# Nanobody substitutions against Gp10

Target, Gp10: MSALVVRNAIGSVGAAKGYAGAAATGAKSPYYVVSRVSGARDMAIGGATGGKSGVYQIDAYASTYTDADALADRVIERAYAAEQFSVGGVNDLPDDYSSDSGDFRVSLEISVEF

Starting nanobody, numbered sequentially rather than by an antibody scheme: QVQLVETGGGLVQAGGSLRLSCAASGRADGLSAMAWFRQAPGTEREFVALIFSSGTAVYADSVKGRFVISRDNDKNMAYLQMNSLKSEDTAIYYCGARFSTGNYNLLNPNAYGYWGQGTQVTVSS

The two are predicted to dock like this:
């Protein structure tokens, strides 16, 4: 649920579609995925309280490393601008290359407060 | 390779306004973000506001609704309109700038590779 809130706030970046949790089968780069790493859920009845937090991984995929890196930059810009949450910090994660898809992956971890 | 110069600081009464300017020169084309930080005596530099080249702005909670950051990409200028000033806004204000590389912790001074000399803002009660 909260990964979807993060994805919805960022939206599509040019041709790059955002996914929460996992990309659709057959997704074509460029795209990005938002996955929850950790977080607290508030079980308040009748409404959310302020002060929820979470850590999310953002994986940006593109056919070149430069395009994946640029996509990651744009995603982070939109996360900072989001009204639905505040970004508390950003950490780089290891990047990757998939011979199966021919895509590069640039990964970041963001901490947010809703 | 980028030089930043702040102007517009000074003494102002509480409730008043000031407008700061930051001019970037040198190889300043393509700066991804420009930001204002401030430092009161005995404290660390504190984030005030940043603006991306897209025009998207981010504010510290303590200034939201009172300060407005803006940017002119063609002139490599950033501006900070400071309204409803309070005594706790008294500080040296620094302009920072960055290209789109490296540290993405944009509320942290370490994300910015270039800095101006600072301009003093003093708010009298």
């Amino acid at each position: 649920m909260s990964a979807l809130v993060v994805r919805n706030a960022i939206g599509s970046v040019g041709a790059a579609k955002g996914y929460a949790g996992a990309a659709a089968t057959g997704a074509k780069s460029p795209y990005y995925v938002v996955s929850r790493v950790s977080g607290a859920r508030d079980m308040a009845i009748g409404g959310a309280t302020g002060g929820k937090s979470g850590v999310y991984q953002i994986d940006a995929y593109a056919s070149t490393y430069t395009d994946a890196d640029a996509l990651a930059d744009r995603v982070i810009e939109r996360a900072y601008a989001a009204e639905q949450f505040s970004v508390g910090g950003v950490n780089d994660l290891p990047d990757d290359y998939s011979s199966d898809s021919g895509d590069f992956r640039v990964s970041l971890e963001i901490s947010v407060e809703f | 390779q980028v030089q930043l110069v702040e102007t517009g600081g000074g003494l102002v009464q509480a409730g008043g306004s000031l407008r700061l300017s930051c001019a970037a020169s040198g190889r300043a084309d393509g700066l991804s973000a420009m930001a204002w930080f401030r430092q009161a005596p005995g404290t660390e530099r504190e984030f005030v506001a940043l603006i991306f080249s897209s025009g998207t702005a981010v504010y510290a909670d303590s200034v939201k609704g009172r300060f407005v950051i803006s940017r002119d990409n063609d002139k490599n200028m950033a501006y900070l309109q400071m309204n409803s000033l309070k005594s706790e806004d008294t500080a040296i204000y620094y302009c920072g700038a960055r290209f789109s590389t490296g540290n993405y912790n944009l509320l942290n001074p370490n994300a910015y590779g270039y800095w101006g000399q600072g301009t003093q803002v003093t708010v009298s009660s």

All structures and outcomes here were predicted by computer, with nothing measured in the laboratory.

## Y104I/L106E

Predicted affinity fell with Y104I/L106E in CDR3. The parent's Y104 had hydrogen-bonded to target D73 and packed against D73, V90 and L108, while its L106 lay against target Y80. The variant could not be placed reliably. Isoleucine lacks tyrosine's reach and hydroxyl, and glutamate brings charge to a hydrophobic contact, so either could have been responsible.

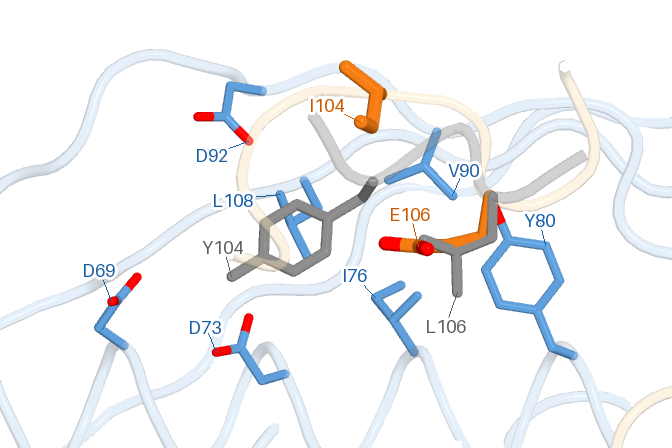
Y104I/L106E near target D73, Y80, V90 and L108, with old side chains gray, new ones orange and target residues blue. Dashes in these pictures mark polar contacts in a single prediction; the text counts only contacts that most of the models share.

## V58P/S100A

V58P in CDR2 and S100A in CDR3 together lowered predicted affinity, leaving the binding geometry uncertain. Binder V58 had rested on target Y80, and binder S100 had hydrogen-bonded to target D73. Proline constrains the backbone, and alanine has no hydroxyl to make that bond.

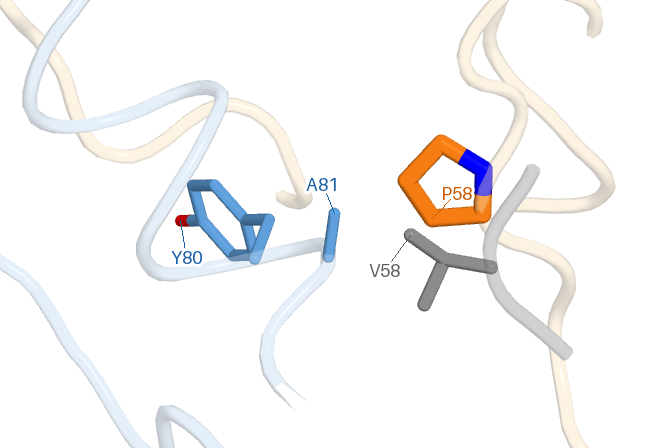
V58P beside target Y80 and A81.

## F52I/N105L

With F52I in CDR2 and N105L in CDR3, predicted affinity fell. The parent's F52 had packed against target E77 and Y80, and its N105 had hydrogen-bonded to the backbone of target V90. No dependable complex emerged, perhaps because the variant lacked both the flat ring and the side-chain amide.

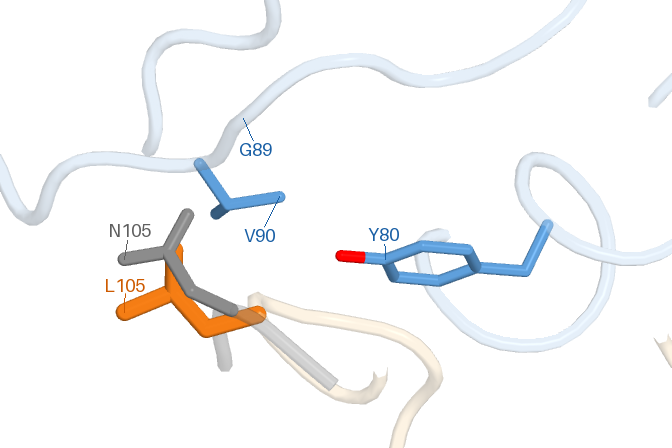
N105L overlaid on the parent's pose, near target Y80, G89 and V90.

## F52M/V58L

The CDR2 pair F52M/V58L reduced predicted affinity and gave no trustworthy pose. Both original side chains had touched target Y80. Since their replacements were also hydrophobic, shape probably mattered here as well as nonpolar character.

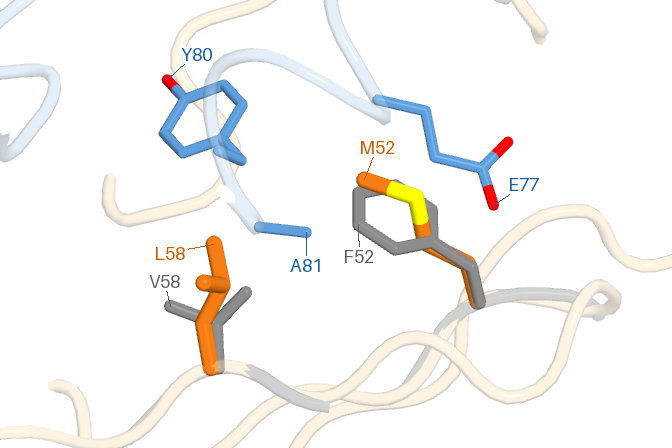
F52M/V58L overlaid on the parent's pose, near target E77, Y80 and A81.

## F52R/N105V

Predicted affinity dropped for F52R/N105V, whose placement was unresolved. Arginine might in principle pair with target E77, but it replaced the ring packed there, while valine could not reproduce the asparagine's hydrogen bond to target V90.

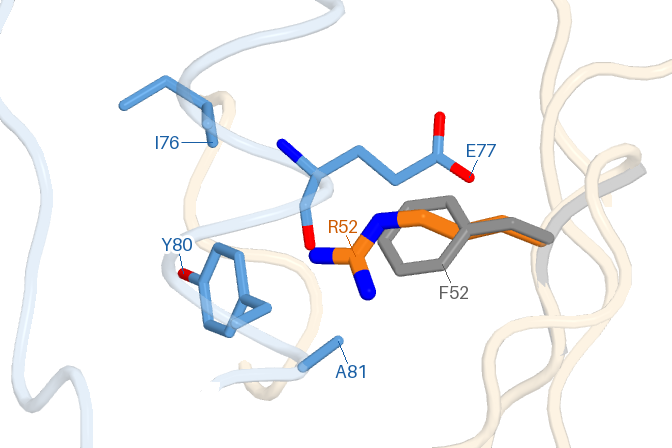
F52R overlaid on the parent's pose, near target E77 and Y80.

## S54G/T56W

S54G/T56W in CDR2 raised predicted affinity. Glycine gave up the serine's hydrogen bond to target E77. Whereas threonine had touched only target A81, tryptophan covered both R78 and A81 on the helix. Binder V58 also gained contact with target A81, and binder S100 bonded to target R74. The broad indole ring plausibly outweighed the lost bond, although neither substitution was tested alone. This variant became the parent.

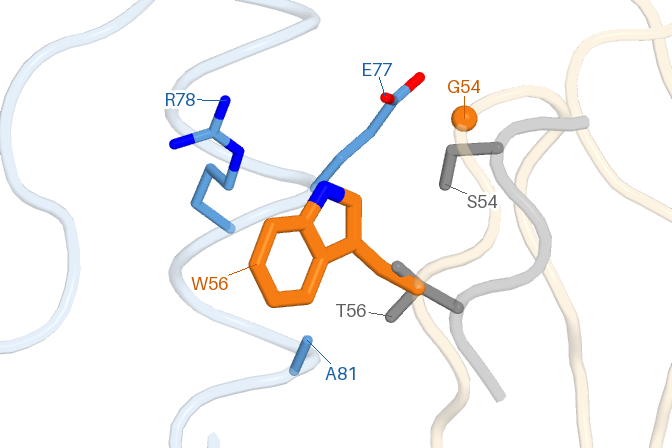
S54G/T56W beside target E77, R78 and A81.

## F52K/A57F

Predicted affinity fell sharply with F52K/A57F in CDR2, and no reliable pose was found. Lysine removed the ring that had lain on target E77 and Y80, while phenylalanine added bulk where alanine had only grazed target A81.

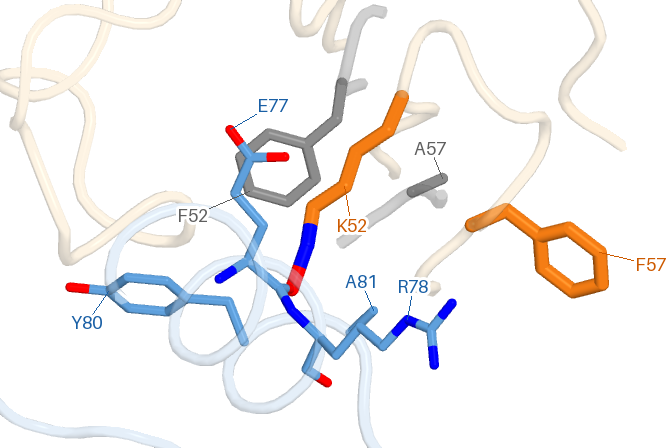
F52K/A57F near target E77, R78, Y80 and A81.

## F52W/Y104K

F52W/Y104K caused a large fall in predicted affinity. Tryptophan enlarged the ring facing target E77 and Y80, and lysine replaced the tyrosine contacting target D73, V90 and L108. A positive charge might have suited the nearby aspartates, but without a credible complex its effect could not be separated from tryptophan's.

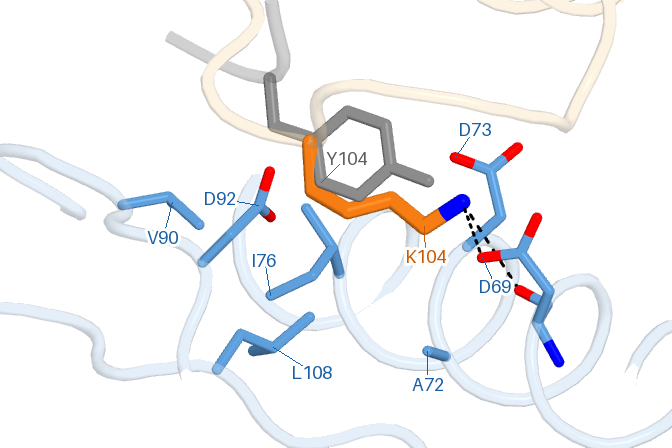
Y104K near target D69, D73, V90, D92 and L108.

## G30S/L107Q

Combining G30S in CDR1 with L107Q in CDR3 lowered predicted affinity greatly and left the pose in doubt. Binder G30 had made no lasting contact, whereas binder L107 had packed against target Y80. Polar glutamine may have suited that ring poorly, though losing glycine could also have altered CDR1.

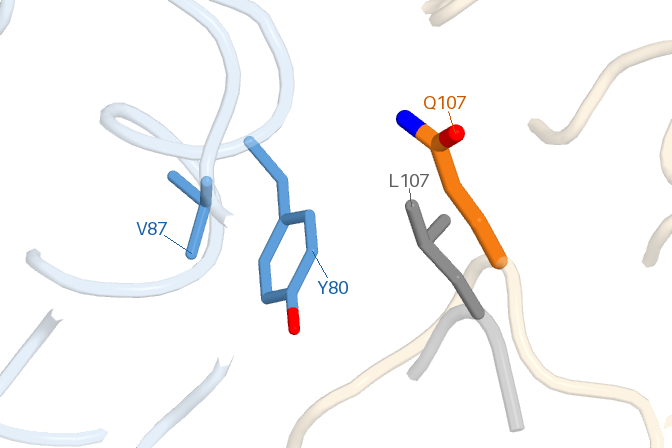
L107Q near target Y80 and V87.

## F52Q/S100A

For F52Q/S100A, predicted affinity fell steeply. The substitutions removed the ring against target E77 and Y80 and the hydroxyl bonded to target R74. The model could not settle on a pose, and either loss might have contributed.

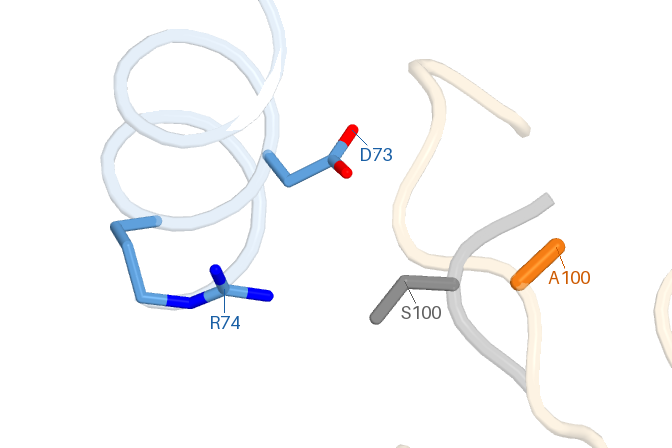
S100A overlaid on the parent's pose, near target D73 and R74.

## F52K/V58K

F52K/V58K sent predicted affinity far below the parent's, with no convincing placement. Two lysines replaced hydrophobic residues that together had covered target E77, Y80 and A81. Burying charge against this largely nonpolar patch was probably costly.

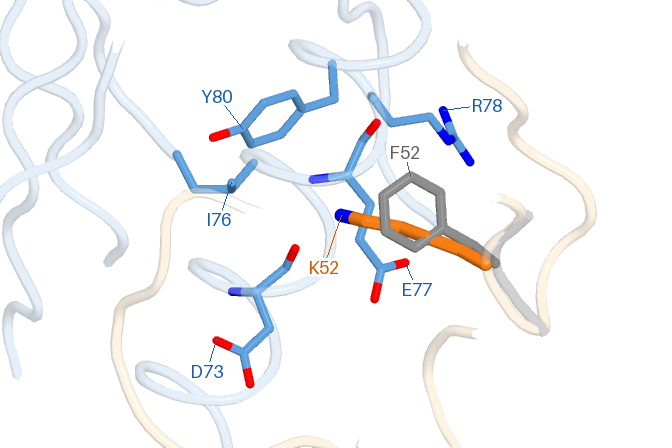
F52K overlaid on the parent's pose, near target E77, R78 and Y80.

## A57T/N110E

Predicted affinity fell markedly with A57T in CDR2 and N110E in CDR3, and the pose became uncertain. Binder A57 had only brushed target A81, and binder N110 had no persistent contact, so the contacts did not explain the result.

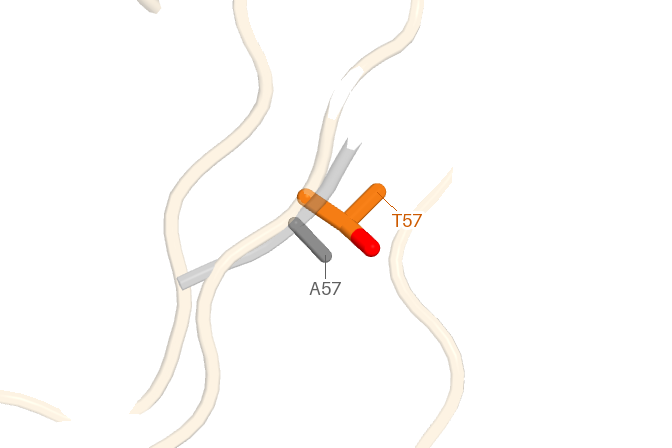
A57T, with no target residue close enough to be drawn.

## Y104N/N105E

Y104N/N105E lowered predicted affinity. Binder N104 kept a backbone hydrogen bond to target Y80 and contact with V90, but lost target D73 and L108, apparently being too short. Binder E105 lost the bond to the target's V90 backbone and only skimmed the surface. The bond from binder S100 to target R74 also disappeared.

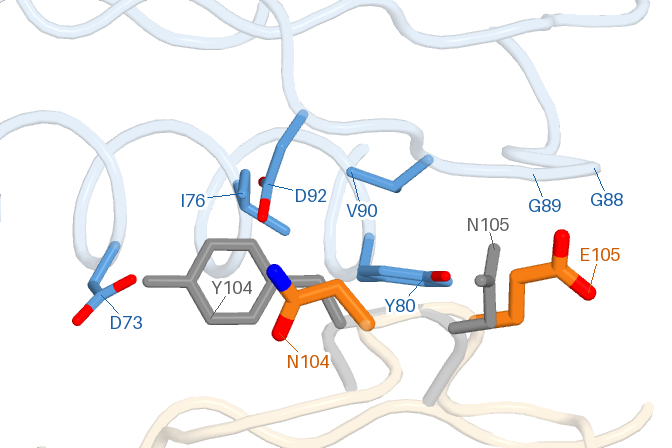
Y104N/N105E near target D73, Y80, G89 and V90.

## G102K/Y104R

Predicted affinity rose greatly with G102K/Y104R in CDR3. Where glycine had made no stable contact, lysine hydrogen-bonded to target Y65 and formed salt bridges with D69, D92 and D95. Arginine formed salt bridges with target D69, D73 and D92 and bonded to the D69 backbone, while preserving the tyrosine's packing on V90 and L108 and the backbone bond to Y80.

Binder S100 lost its bond to target R74, but two long, positive side chains now complemented an acidic cluster, the likely source of their joint gain. This variant became the parent.

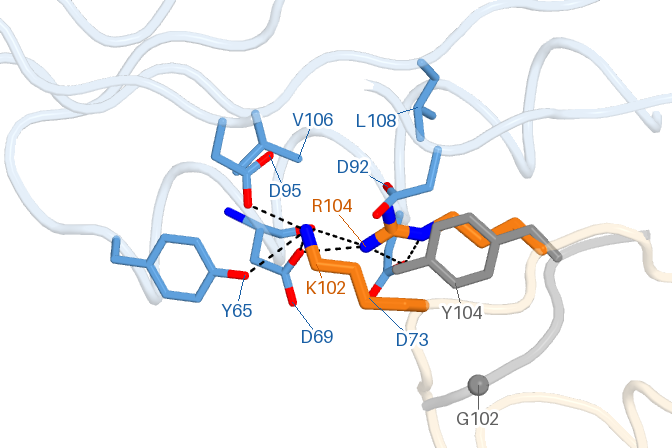
G102K/Y104R among target Y65, D69, D73, D92, D95 and L108.

## A57T/R104F

A57T/R104F brought a steep fall in predicted affinity and no secure pose. Binder position 57 had scarcely touched the target, so the likelier cause was phenylalanine, which could form none of the arginine's salt bridges to target D69, D73 and D92.

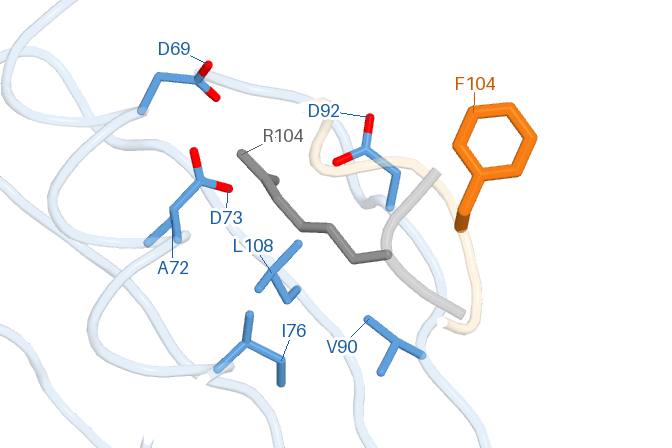
R104F overlaid on the parent's pose, near target D69, D73, V90 and D92.

## R104Y/N108S

Predicted affinity fell substantially with R104Y/N108S in CDR3. Tyrosine hydrogen-bonded to target D73 and packed against D73, I76, V90 and L108, but the arginine's salt bridges were gone, and binder S100, K102 and N105 each lost a contact. Binder position 108 made no regular contact before or after, which suggested that the missing charge mattered more.

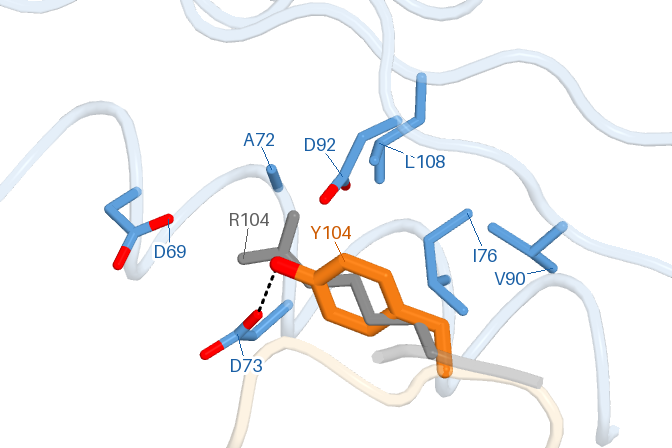
R104Y near target D69, D73, I76, V90, D92 and L108.

## F52T/L107F

With F52T/L107F, predicted affinity dropped sharply and the complex could not be modelled reliably. Both original residues had packed against target Y80. Threonine may have left a gap, or phenylalanine may have crowded the leucine's site.

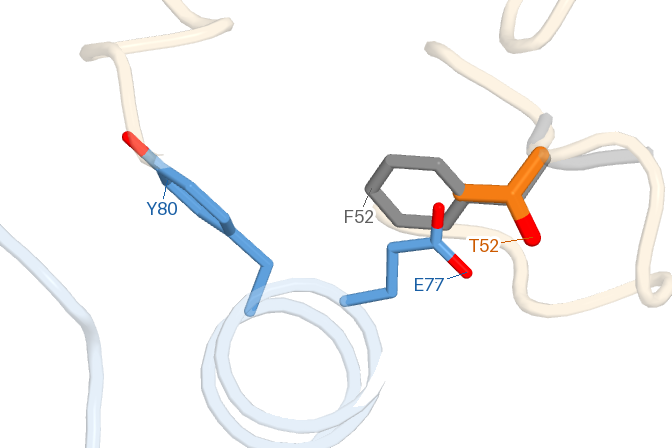
F52T overlaid on the parent's pose, near target E77 and Y80.

## A57T/S100D

A57T/S100D increased predicted affinity. Threonine, like alanine, only grazed target A81. Aspartate traded the serine's hydrogen bond to target D73 for packing against it and a salt bridge with target R74. That bridge may have outweighed both repulsion from target D73 and E77 and the loss of binder R104's bond to the target's D69 backbone, though threonine's share was unknown. Both substitutions passed into the new parent.

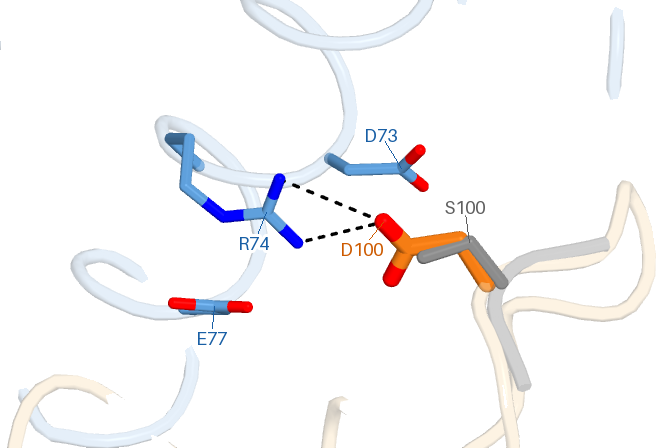
S100D beside target D73, R74 and E77.

## D100S/R104Y

Predicted affinity fell heavily with D100S/R104Y. Serine made only glancing contact with target D73 and R74. Tyrosine again bonded to target D73 and packed against I76, V90 and L108, but this evidently did not compensate for the salt bridges lost at both positions.

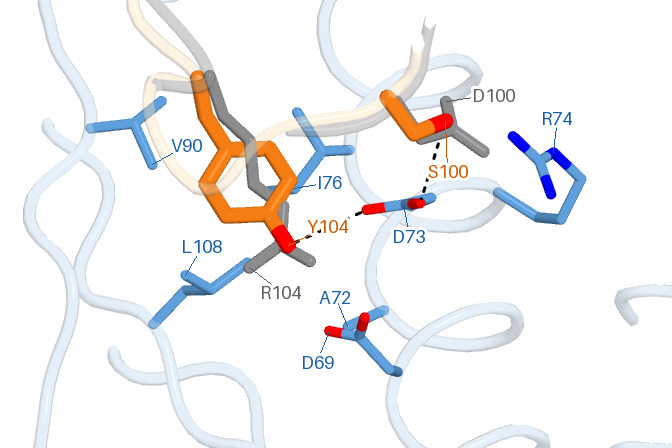
D100S/R104Y near target D69, D73, R74, I76 and V90.

## The final design

The best design carried S54G/T56W/A57T/S100D/G102K/Y104R. Its interface was modelled with confidence, and its predicted affinity was far above that of the starting nanobody.

Final sequence: QVQLVETGGGLVQAGGSLRLSCAASGRADGLSAMAWFRQAPGTEREFVALIFSGGWTVYADSVKGRFVISRDNDKNMAYLQMNSLKSEDTAIYYCGARFDTKNRNLLNPNAYGYWGQGTQVTVSS

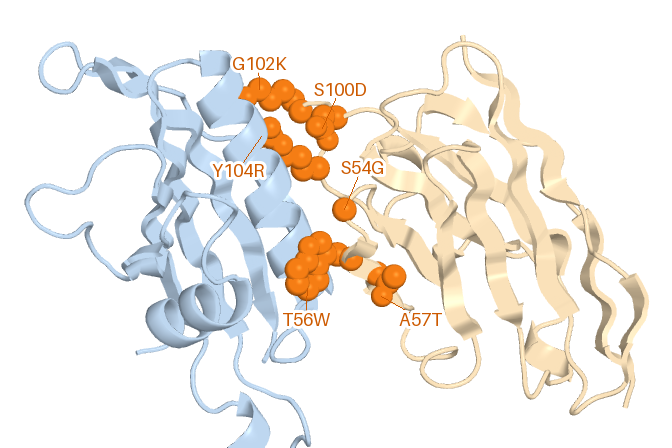
The final complex, with the target pale blue, the binder pale orange and side chains that differ from the start as orange spheres.

## What Gp10 wants from a binder

The predictions favored long, positive side chains facing the target's acidic cluster of D69, D73, D92 and D95. Lysine at binder position 102 and arginine at 104 supplied these, with arginine also packing against target V90 and L108. Every variant that replaced this arginine with an aromatic residue fell sharply in predicted affinity. Charge needed precise placement, since the favored residue at nearby binder position 100 was aspartate, paired with target R74.

Around target E77, R78, Y80 and A81, the predictions favored fitted hydrophobic side chains: binder F52, W56, V58, L106 and L107. Binder N105 added a hydrogen bond to the backbone of the target strand at V90.

They disfavored variants that replaced F52, even with another hydrophobic residue, put charged or polar groups against target Y80, or removed the N105 amide. Because substitutions always came in pairs, these preferences were inferred from patterns across variants, and none was established for a single residue alone.